Student: The target is a PilZ domain-containing protein from Bacillaceae: MKYKRNEPFRYEFGMPVRVNFYISRINGKTTASSEGEGRVLDISPSGLRMQTSLDIPSNQDVELTMHMTIGSREIALIGNIIWQKKVFPSFQYGVEMISDAFEDQIIYALKEFQKQHRSNNGNDK

The starting nanobody is: QVQLQESGGGLVQAGGSLRLSCAASGSTISDAPVGWYRQAPGKQREFVAISPAGYPSYAGSVKGRFTISRDNAKNTVYLQMNSLEPEDTAVYYCNVYKNRRDYWGQGTQVTVSA

Co-folded model of the target and the binder:
């Protein structure tokens, strides 16, 4: 509503990060889907863009539970699909985090990832 | 408004077990996403277990040793921790997402001695 999806920063992965996910709610009702696989293309504290071969219904309110690793840190995220884009033969989804707890997990993971990059490569700004 | 109180932490030898409890008051949490996080000294808070209402998910370092569960009659979330290791030493926090808000407990200390 008021928030800028890409602020403070959107991080684009040079190699998309594997993510396992499942649908945890549809239209506010708890469900249990089988687990799917996708690739996270970019991420910010408030959301992410995921690519998968799965056609998730875009005309419903869909909540995803996602598990991924950024650098060496595992995170589990819960978010709502806010858009779908068909990129044949796959689909891309914008996913918005449902709460600040998940935004914090993204921030912590990105900070640790950047620190590891500096230590390993001497690579920084 | 939900209020959360963790309990069940303490000092335990490696290989031991503890069960953490997170009692909720003010509102029922039976269908709410819940989670356990931990923070060791000098580190940032990290994911341990989450139960959105479907399958629980666990951090790889605790999978097979820790189990998240609920008792809806007591409005309480649990973390059963088995085969504890010194690396599990941390303050453990319960989190509940309800009515578009995050609620956090104050934390309970778990210390695992070698």
């Amino acid at each position: 509503m008021k928030y800028k999806r890409n602020e403070p920063f959107r991080y684009e992965f040079g190699m998309p990060v594997r993510v396992n996910f499942y649908i945890s709610r549809i239209n506010g009702k708890t469900t249990a889907s089988s687990e799917g696989e996708g690739r996270v293309l970019d991420i910010s504290p408030s959301g992410l863009r995921m690519q998968t071969s799965l056609d998730i219904p875009s005309n419903q309110d869909v909540e995803l539970t996602m598990h991924m690793t950024i650098g060496s840190r595992e995170i589990a995220l819960i978010g709502n699909i806010i858009w779908q884009k068909k990129v044949f033969p796959s689909f891309q989804y914008g996913v918005e985090m449902i709460s600040d707890a998940f935004e914090d997990q993204i921030i912590y993971a990105l900070k640790e990832f950047q620190k590891q990059h500096r230590s390993n490569n001497g690579n920084d700004k | 408004q939900v209020q959360l109180q963790e309990s069940g932490g303490g000092l335990v030898q490696a290989g031991g077990s503890l069960r953490l409890s997170c009692a909720a008051s003010g509102s029922t949490i039976s269908d709410a996403p819940v989670g356990w996080y931990r923070q060791a000294p000098g580190k940032q808070r990290e994911f341990v277990a989450i139960s959105p209402a479907g399958y629980p998910s666990y951090a790889g370092s605790v999978k097979g040793r820790f189990t998240i569960s609920r008792d809806n009659a007591k409005n309480t979330v649990y973390l059963q921790m088995n085969s504890l290791e010194p690396e599990d030493t941390a303050v453990y926090y319960c989190n509940v997402y309800k009515n578009r808000r995050d609620y956090w407990g104050q934390g309970t200390q778990v210390t695992v001695s070698a």

How does it sit?

Tutor: All structures and binding effects here are computed predictions, not measurements. Numbering runs sequentially along each chain, with no antibody scheme. The binder's Pro33, Phe47 and Ile50 cover a hydrophobic patch formed by target Ile75, Ala76, Ile78 and Phe102. CDR2 lies against target Tyr22 and Ser24, CDR3 meets the stretch from Ile98 to Ala101, and the framework reaches Gln105 and Tyr108.

Student: What's the binding verdict on P33F+I50Q+G54S+N95S?

Tutor: Very unfavorable: much weaker predicted binding. Binder Pro33 and Ile50 both rest on target Ile78 in the starting design, so extra bulk and polarity may disrupt that patch. The variant has no reliable placement, and no single substitution can be blamed.

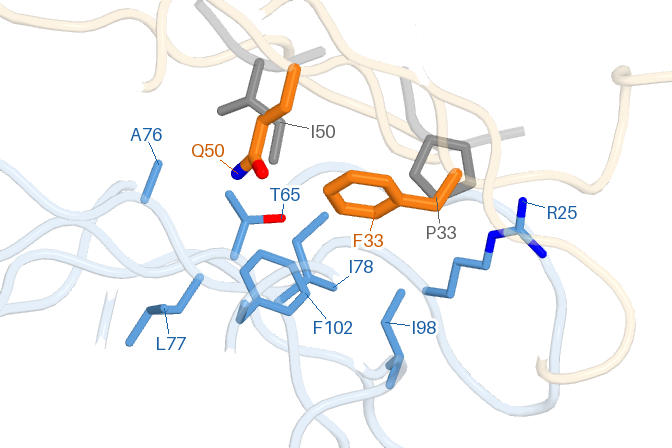
I50Q and P33F near target Ala76, Ile78 and Phe102, with old side chains gray, new ones orange and target residues blue. Dashes in these pictures mark polar contacts in a single prediction; only those that persist from model to model count as bonds in the text.

Student: Where does D102G stand relative to the reference, our best design so far?

Tutor: Ahead in predicted binding, so it becomes the reference. In CDR3, Asp102 hydrogen-bonds to target Ser99 and the backbone of Asp100 and Ala101, which glycine only brushes. Binder Trp104 leaves Ala101, while Tyr37 gains a hydrogen bond to target Gln105. Removing a negative charge beside target Asp100 may outweigh the lost bonds.

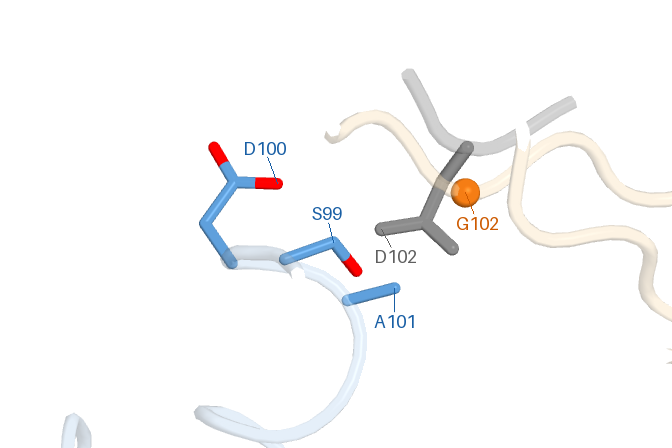
D102G beside target Ser99, Asp100 and Ala101.

Student: How does R100L compare with the reference?

Tutor: It probably underperforms by a wide margin. Both side chains only graze target Ile98, Ser99 and Asp100, although binder Pro52 loses a backbone hydrogen bond to target Arg25. The local contacts don't explain so large a drop.

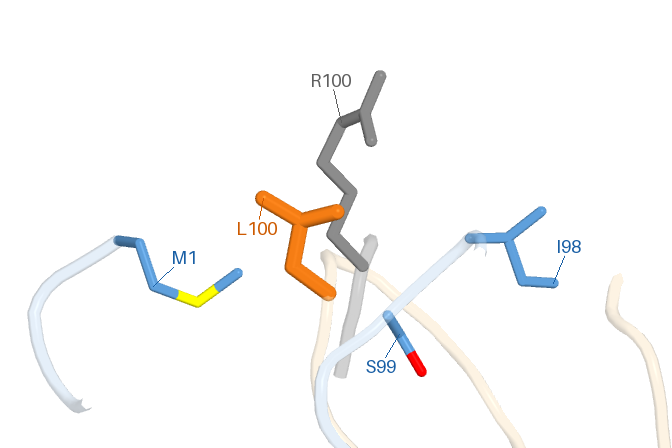
R100L near target Ile98 and Ser99.

Student: Would ordering D31N give me a better binder?

Tutor: No, a worse one is predicted. This CDR1 position keeps its backbone hydrogen bond to target Arg25. Aspartate's charge may add an attraction to that arginine which neutral asparagine lacks.

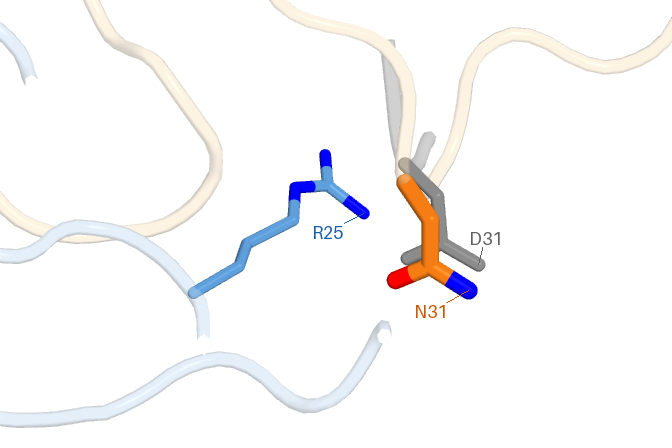
D31N beside target Arg25.

Student: What's the verdict on P52E?

Tutor: Unfavorable: weaker binding is expected. In CDR2, Pro52 contacts target Tyr22 and Ser24 and hydrogen-bonds to Arg25 through the backbone. Glutamate reaches Ser24 and Ile78 and forms a salt bridge with Arg25, but also crowds target Glu63. That repulsion may cost more than the bridge earns.

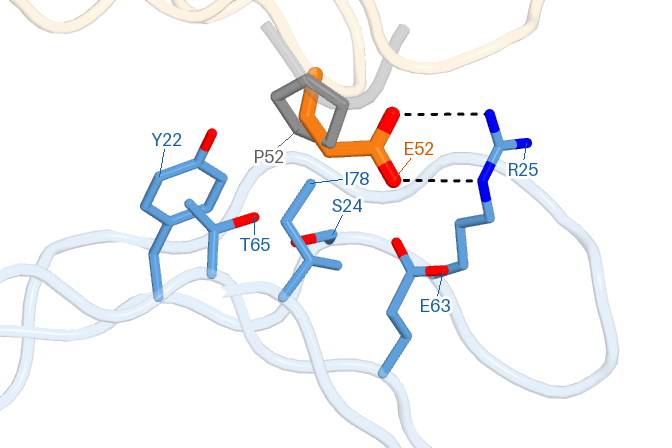
P52E among target Ser24, Arg25, Glu63 and Ile78.

Student: Where does I50W stand?

Tutor: Far behind the reference in predicted binding. Binder Ile50 fits against target Ala76, Ile78 and Phe102, whereas the tryptophan variant finds no dependable pose. The large ring probably lacks room, however hydrophobic the patch.

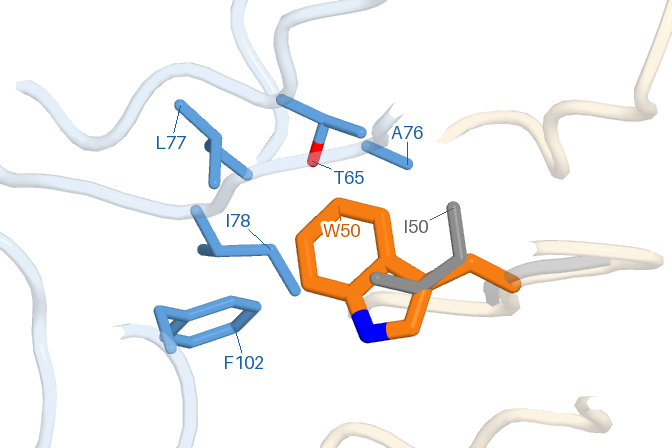
I50W laid onto the earlier design's pose, near target Ala76, Ile78 and Phe102.

Student: How would you evaluate Y55A+Y58E+R101Y+G102R?

Tutor: It probably falls far short of the reference, and its placement is uncertain. Alanine removes the binder ring lying against target Tyr22, while the other positions have only glancing contacts, with target His67 or around Ser99. Lost packing or added CDR3 bulk could be responsible.

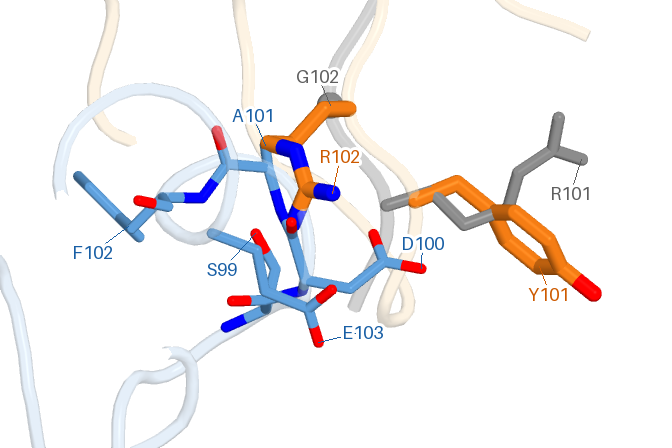
G102R and R101Y laid onto the earlier design's pose, near target Ser99, Asp100 and Ala101.

Student: Would ordering R100T get me a better binder?

Tutor: No, the prediction is an equivalent one, so the reference stays. Threonine replaces arginine's light contacts with a backbone hydrogen bond to target Ser99. Positive charge seems dispensable here, and the contrast with leucine suggests a preference for polar side chains.

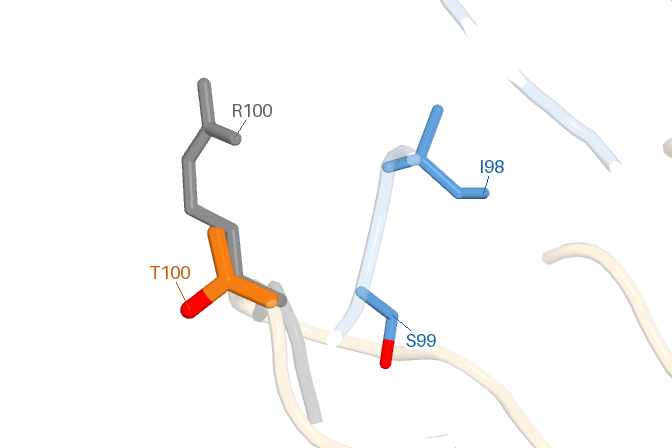
R100T beside target Ile98 and Ser99.

Student: What's the binding verdict on Y55K?

Tutor: Favorable: stronger predicted binding, and we carry it forward. In CDR2, lysine keeps tyrosine's packing and backbone hydrogen bond with target Tyr22, though binder Pro52 loses touch with that ring. No new contact explains the gain, but attraction to nearby target Glu35 is plausible.

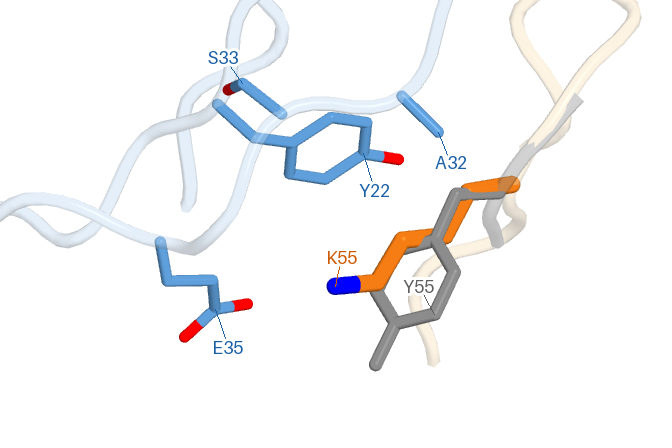
Y55K near target Tyr22, Ser33 and Glu35.

Student: Where does P52Q+Y58F+Y97D+R100A stand?

Tutor: Far behind in the predictions, without a trustworthy pose. In the reference, binder Tyr97 lies against target Ser99, Ala101 and Phe102, a poor setting for a small acid. But binder Pro52 and Arg100, which make backbone hydrogen bonds to the target, change too, so the cause stays open.

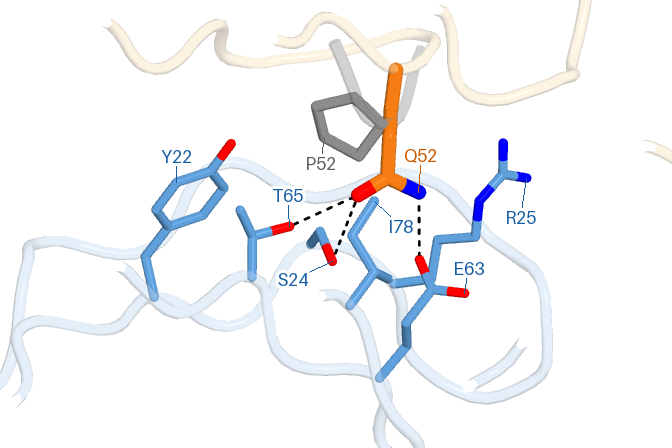
P52Q near target Ser24, Arg25 and Glu63.

Student: How does P33L+G54R+N95W+Y97F compare?

Tutor: It probably underperforms badly, with no convincing docked arrangement. Binder Pro33 contacts target Ile78 and Ile98, while Gly54 and Asn95 skim Thr30 and Ala101, respectively. All three grow, and Tyr97 loses its hydroxyl. Crowding is possible, but the effects can't be separated.

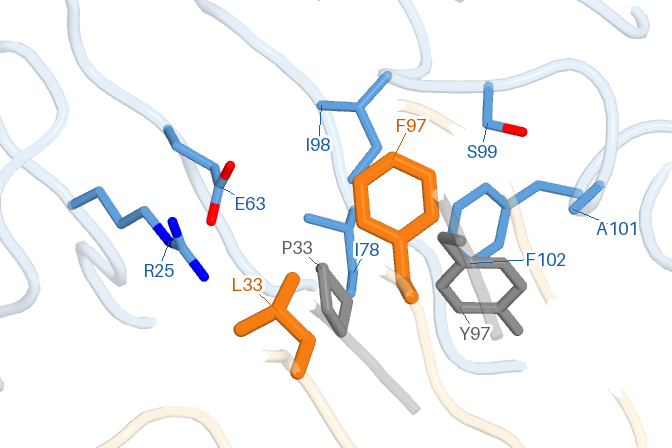
Y97F and P33L near target Ile78, Ile98, Ala101 and Phe102.

Student: Would ordering P52N improve on what I have?

Tutor: No, an equivalent binder is expected, so it isn't kept. Where proline meets target Ser24 and Arg25, asparagine hydrogen-bonds to both, plus Tyr22, Glu63 and Thr65. However, binder Pro33, Arg45 and Ile50 lose their respective contacts with target Ile98, Arg73 and Phe102. Gains and losses apparently cancel.

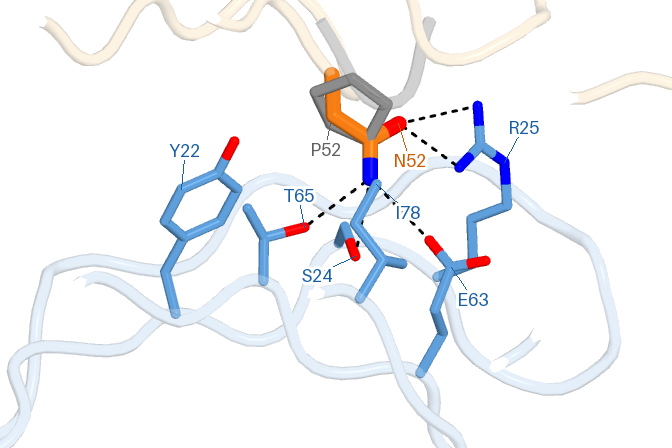
P52N among target Tyr22, Ser24, Arg25, Glu63 and Thr65.

Student: What's the verdict on P33Y+P52N+G54L+S57T?

Tutor: Favorable: binding is modelled as stronger, making this the new reference. Binder Tyr33 keeps proline's contacts with target Ile78 and Ile98, reaches Arg25, and hydrogen-bonds to Ser24 and Glu63. Asn52 bonds to the backbone of target Ser24 and Thr31, and Leu54 covers the Thr30 to Ala32 loop that glycine hardly reaches. Thr57 rests against target His67 instead of hydrogen-bonding to it.

Elsewhere, binder Lys55 gains target Ser33 and Glu35, and Arg100 gains Asn80, while Ile50 loses Phe102 and Gly102 loses its bond to Ser99. Broader coverage probably helps. P52N alone makes no real difference, so the gain seems to need the other substitutions.

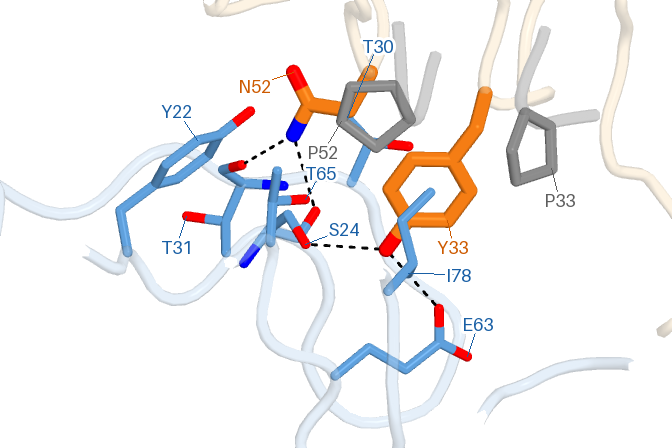
P33Y and P52N among target Ser24, Thr30, Thr31, Glu63 and Ile78.

Student: Where does A32N+N52S+Y58D+R101Q stand?

Tutor: Far behind the reference in expected binding. Binder Ser52 loses asparagine's hydrogen bonds and only brushes target Ser24 and Thr30, and Lys55 parts from target Glu35. The other substituted positions stay peripheral. A loosened CDR2 is a plausible cause, though N52S isn't tested alone.

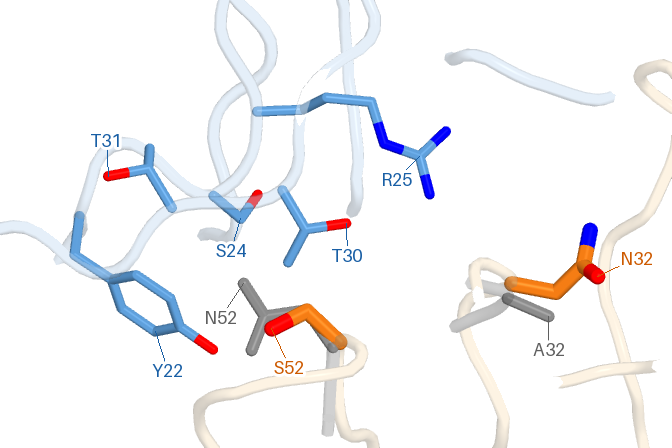
N52S and A32N near target Ser24, Arg25, Thr30 and Thr31.

Student: How would you evaluate R101K?

Tutor: It probably matches the reference, which stays. Both side chains are positive and make only faint contact with target Ser99, so little changes.

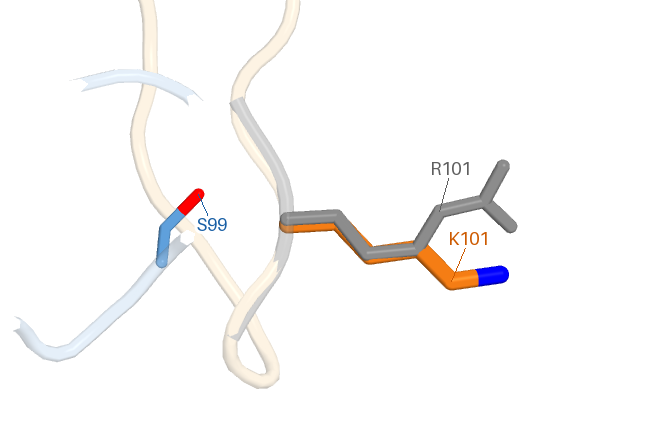
R101K beside target Ser99.

Student: Would ordering T28S+P56A+R100K+G102A give me a better binder?

Tutor: No, it is predicted to be equivalent and isn't adopted. Binder Lys100 trades arginine's hydrogen bonds with target Asn80, Met97 and Ile98 for a backbone bond to Ser99. The other substituted positions make little or no contact. Binder Phe47, Asn52 and Tyr97 also shed some packing, so these edge contacts may be negotiable.

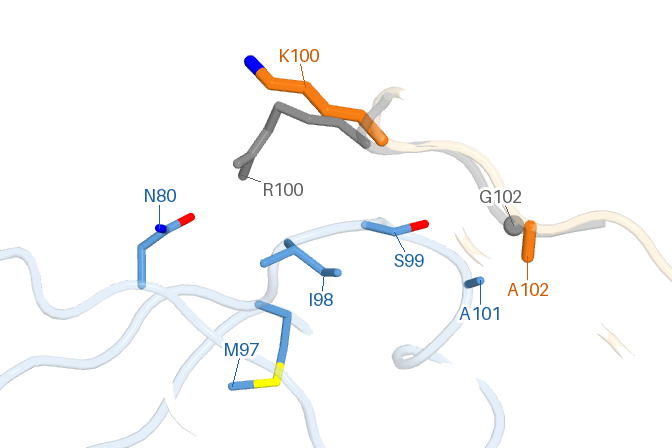
R100K and G102A near target Asn80, Met97, Ile98, Ser99 and Ala101.

Student: Which design is best overall?

Tutor: The one carrying P33Y+P52N+G54L+Y55K+S57T+D102G, predicted to bind far better than the start, with a confidently modelled interface: QVQLQESGGGLVQAGGSLRLSCAASGSTISDAYVGWYRQAPGKQREFVAISNALKPTYAGSVKGRFTISRDNAKNTVYLQMNSLEPEDTAVYYCNVYKNRRGYWGQGTQVTVSA

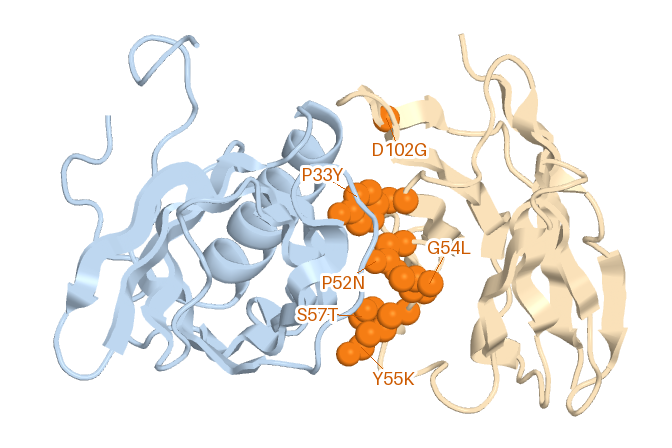
The whole final complex, with the target pale blue, the binder pale orange and side chains that differ from the start as orange spheres.

Student: So what does this target want from a binder?

Tutor: The predictions favor a snug hydrophobic center with polar contacts around it. Binder Phe47 and Ile50 cover target Ile75, Ala76 and Ile78, and Tyr33 combines packing there with hydrogen bonds to Ser24 and Glu63. In CDR2, they favor neutral, polar Asn52 together with hydrophobic Leu54 on the target's Thr30 loop, and positive Lys55, which ends up in a salt bridge with target Glu35.

Keep binder Asp31 near target Arg25, and Tyr37 and Tyr97 against target Gln105 and its helix. Binder position 100 appears to suit polar side chains, 101 accepts arginine or lysine, and 102 suits small, uncharged ones. The predictions argue against tryptophan at binder position 50, leucine at 100, and acids at 52 or 102, where they face target Glu63 and Asp100.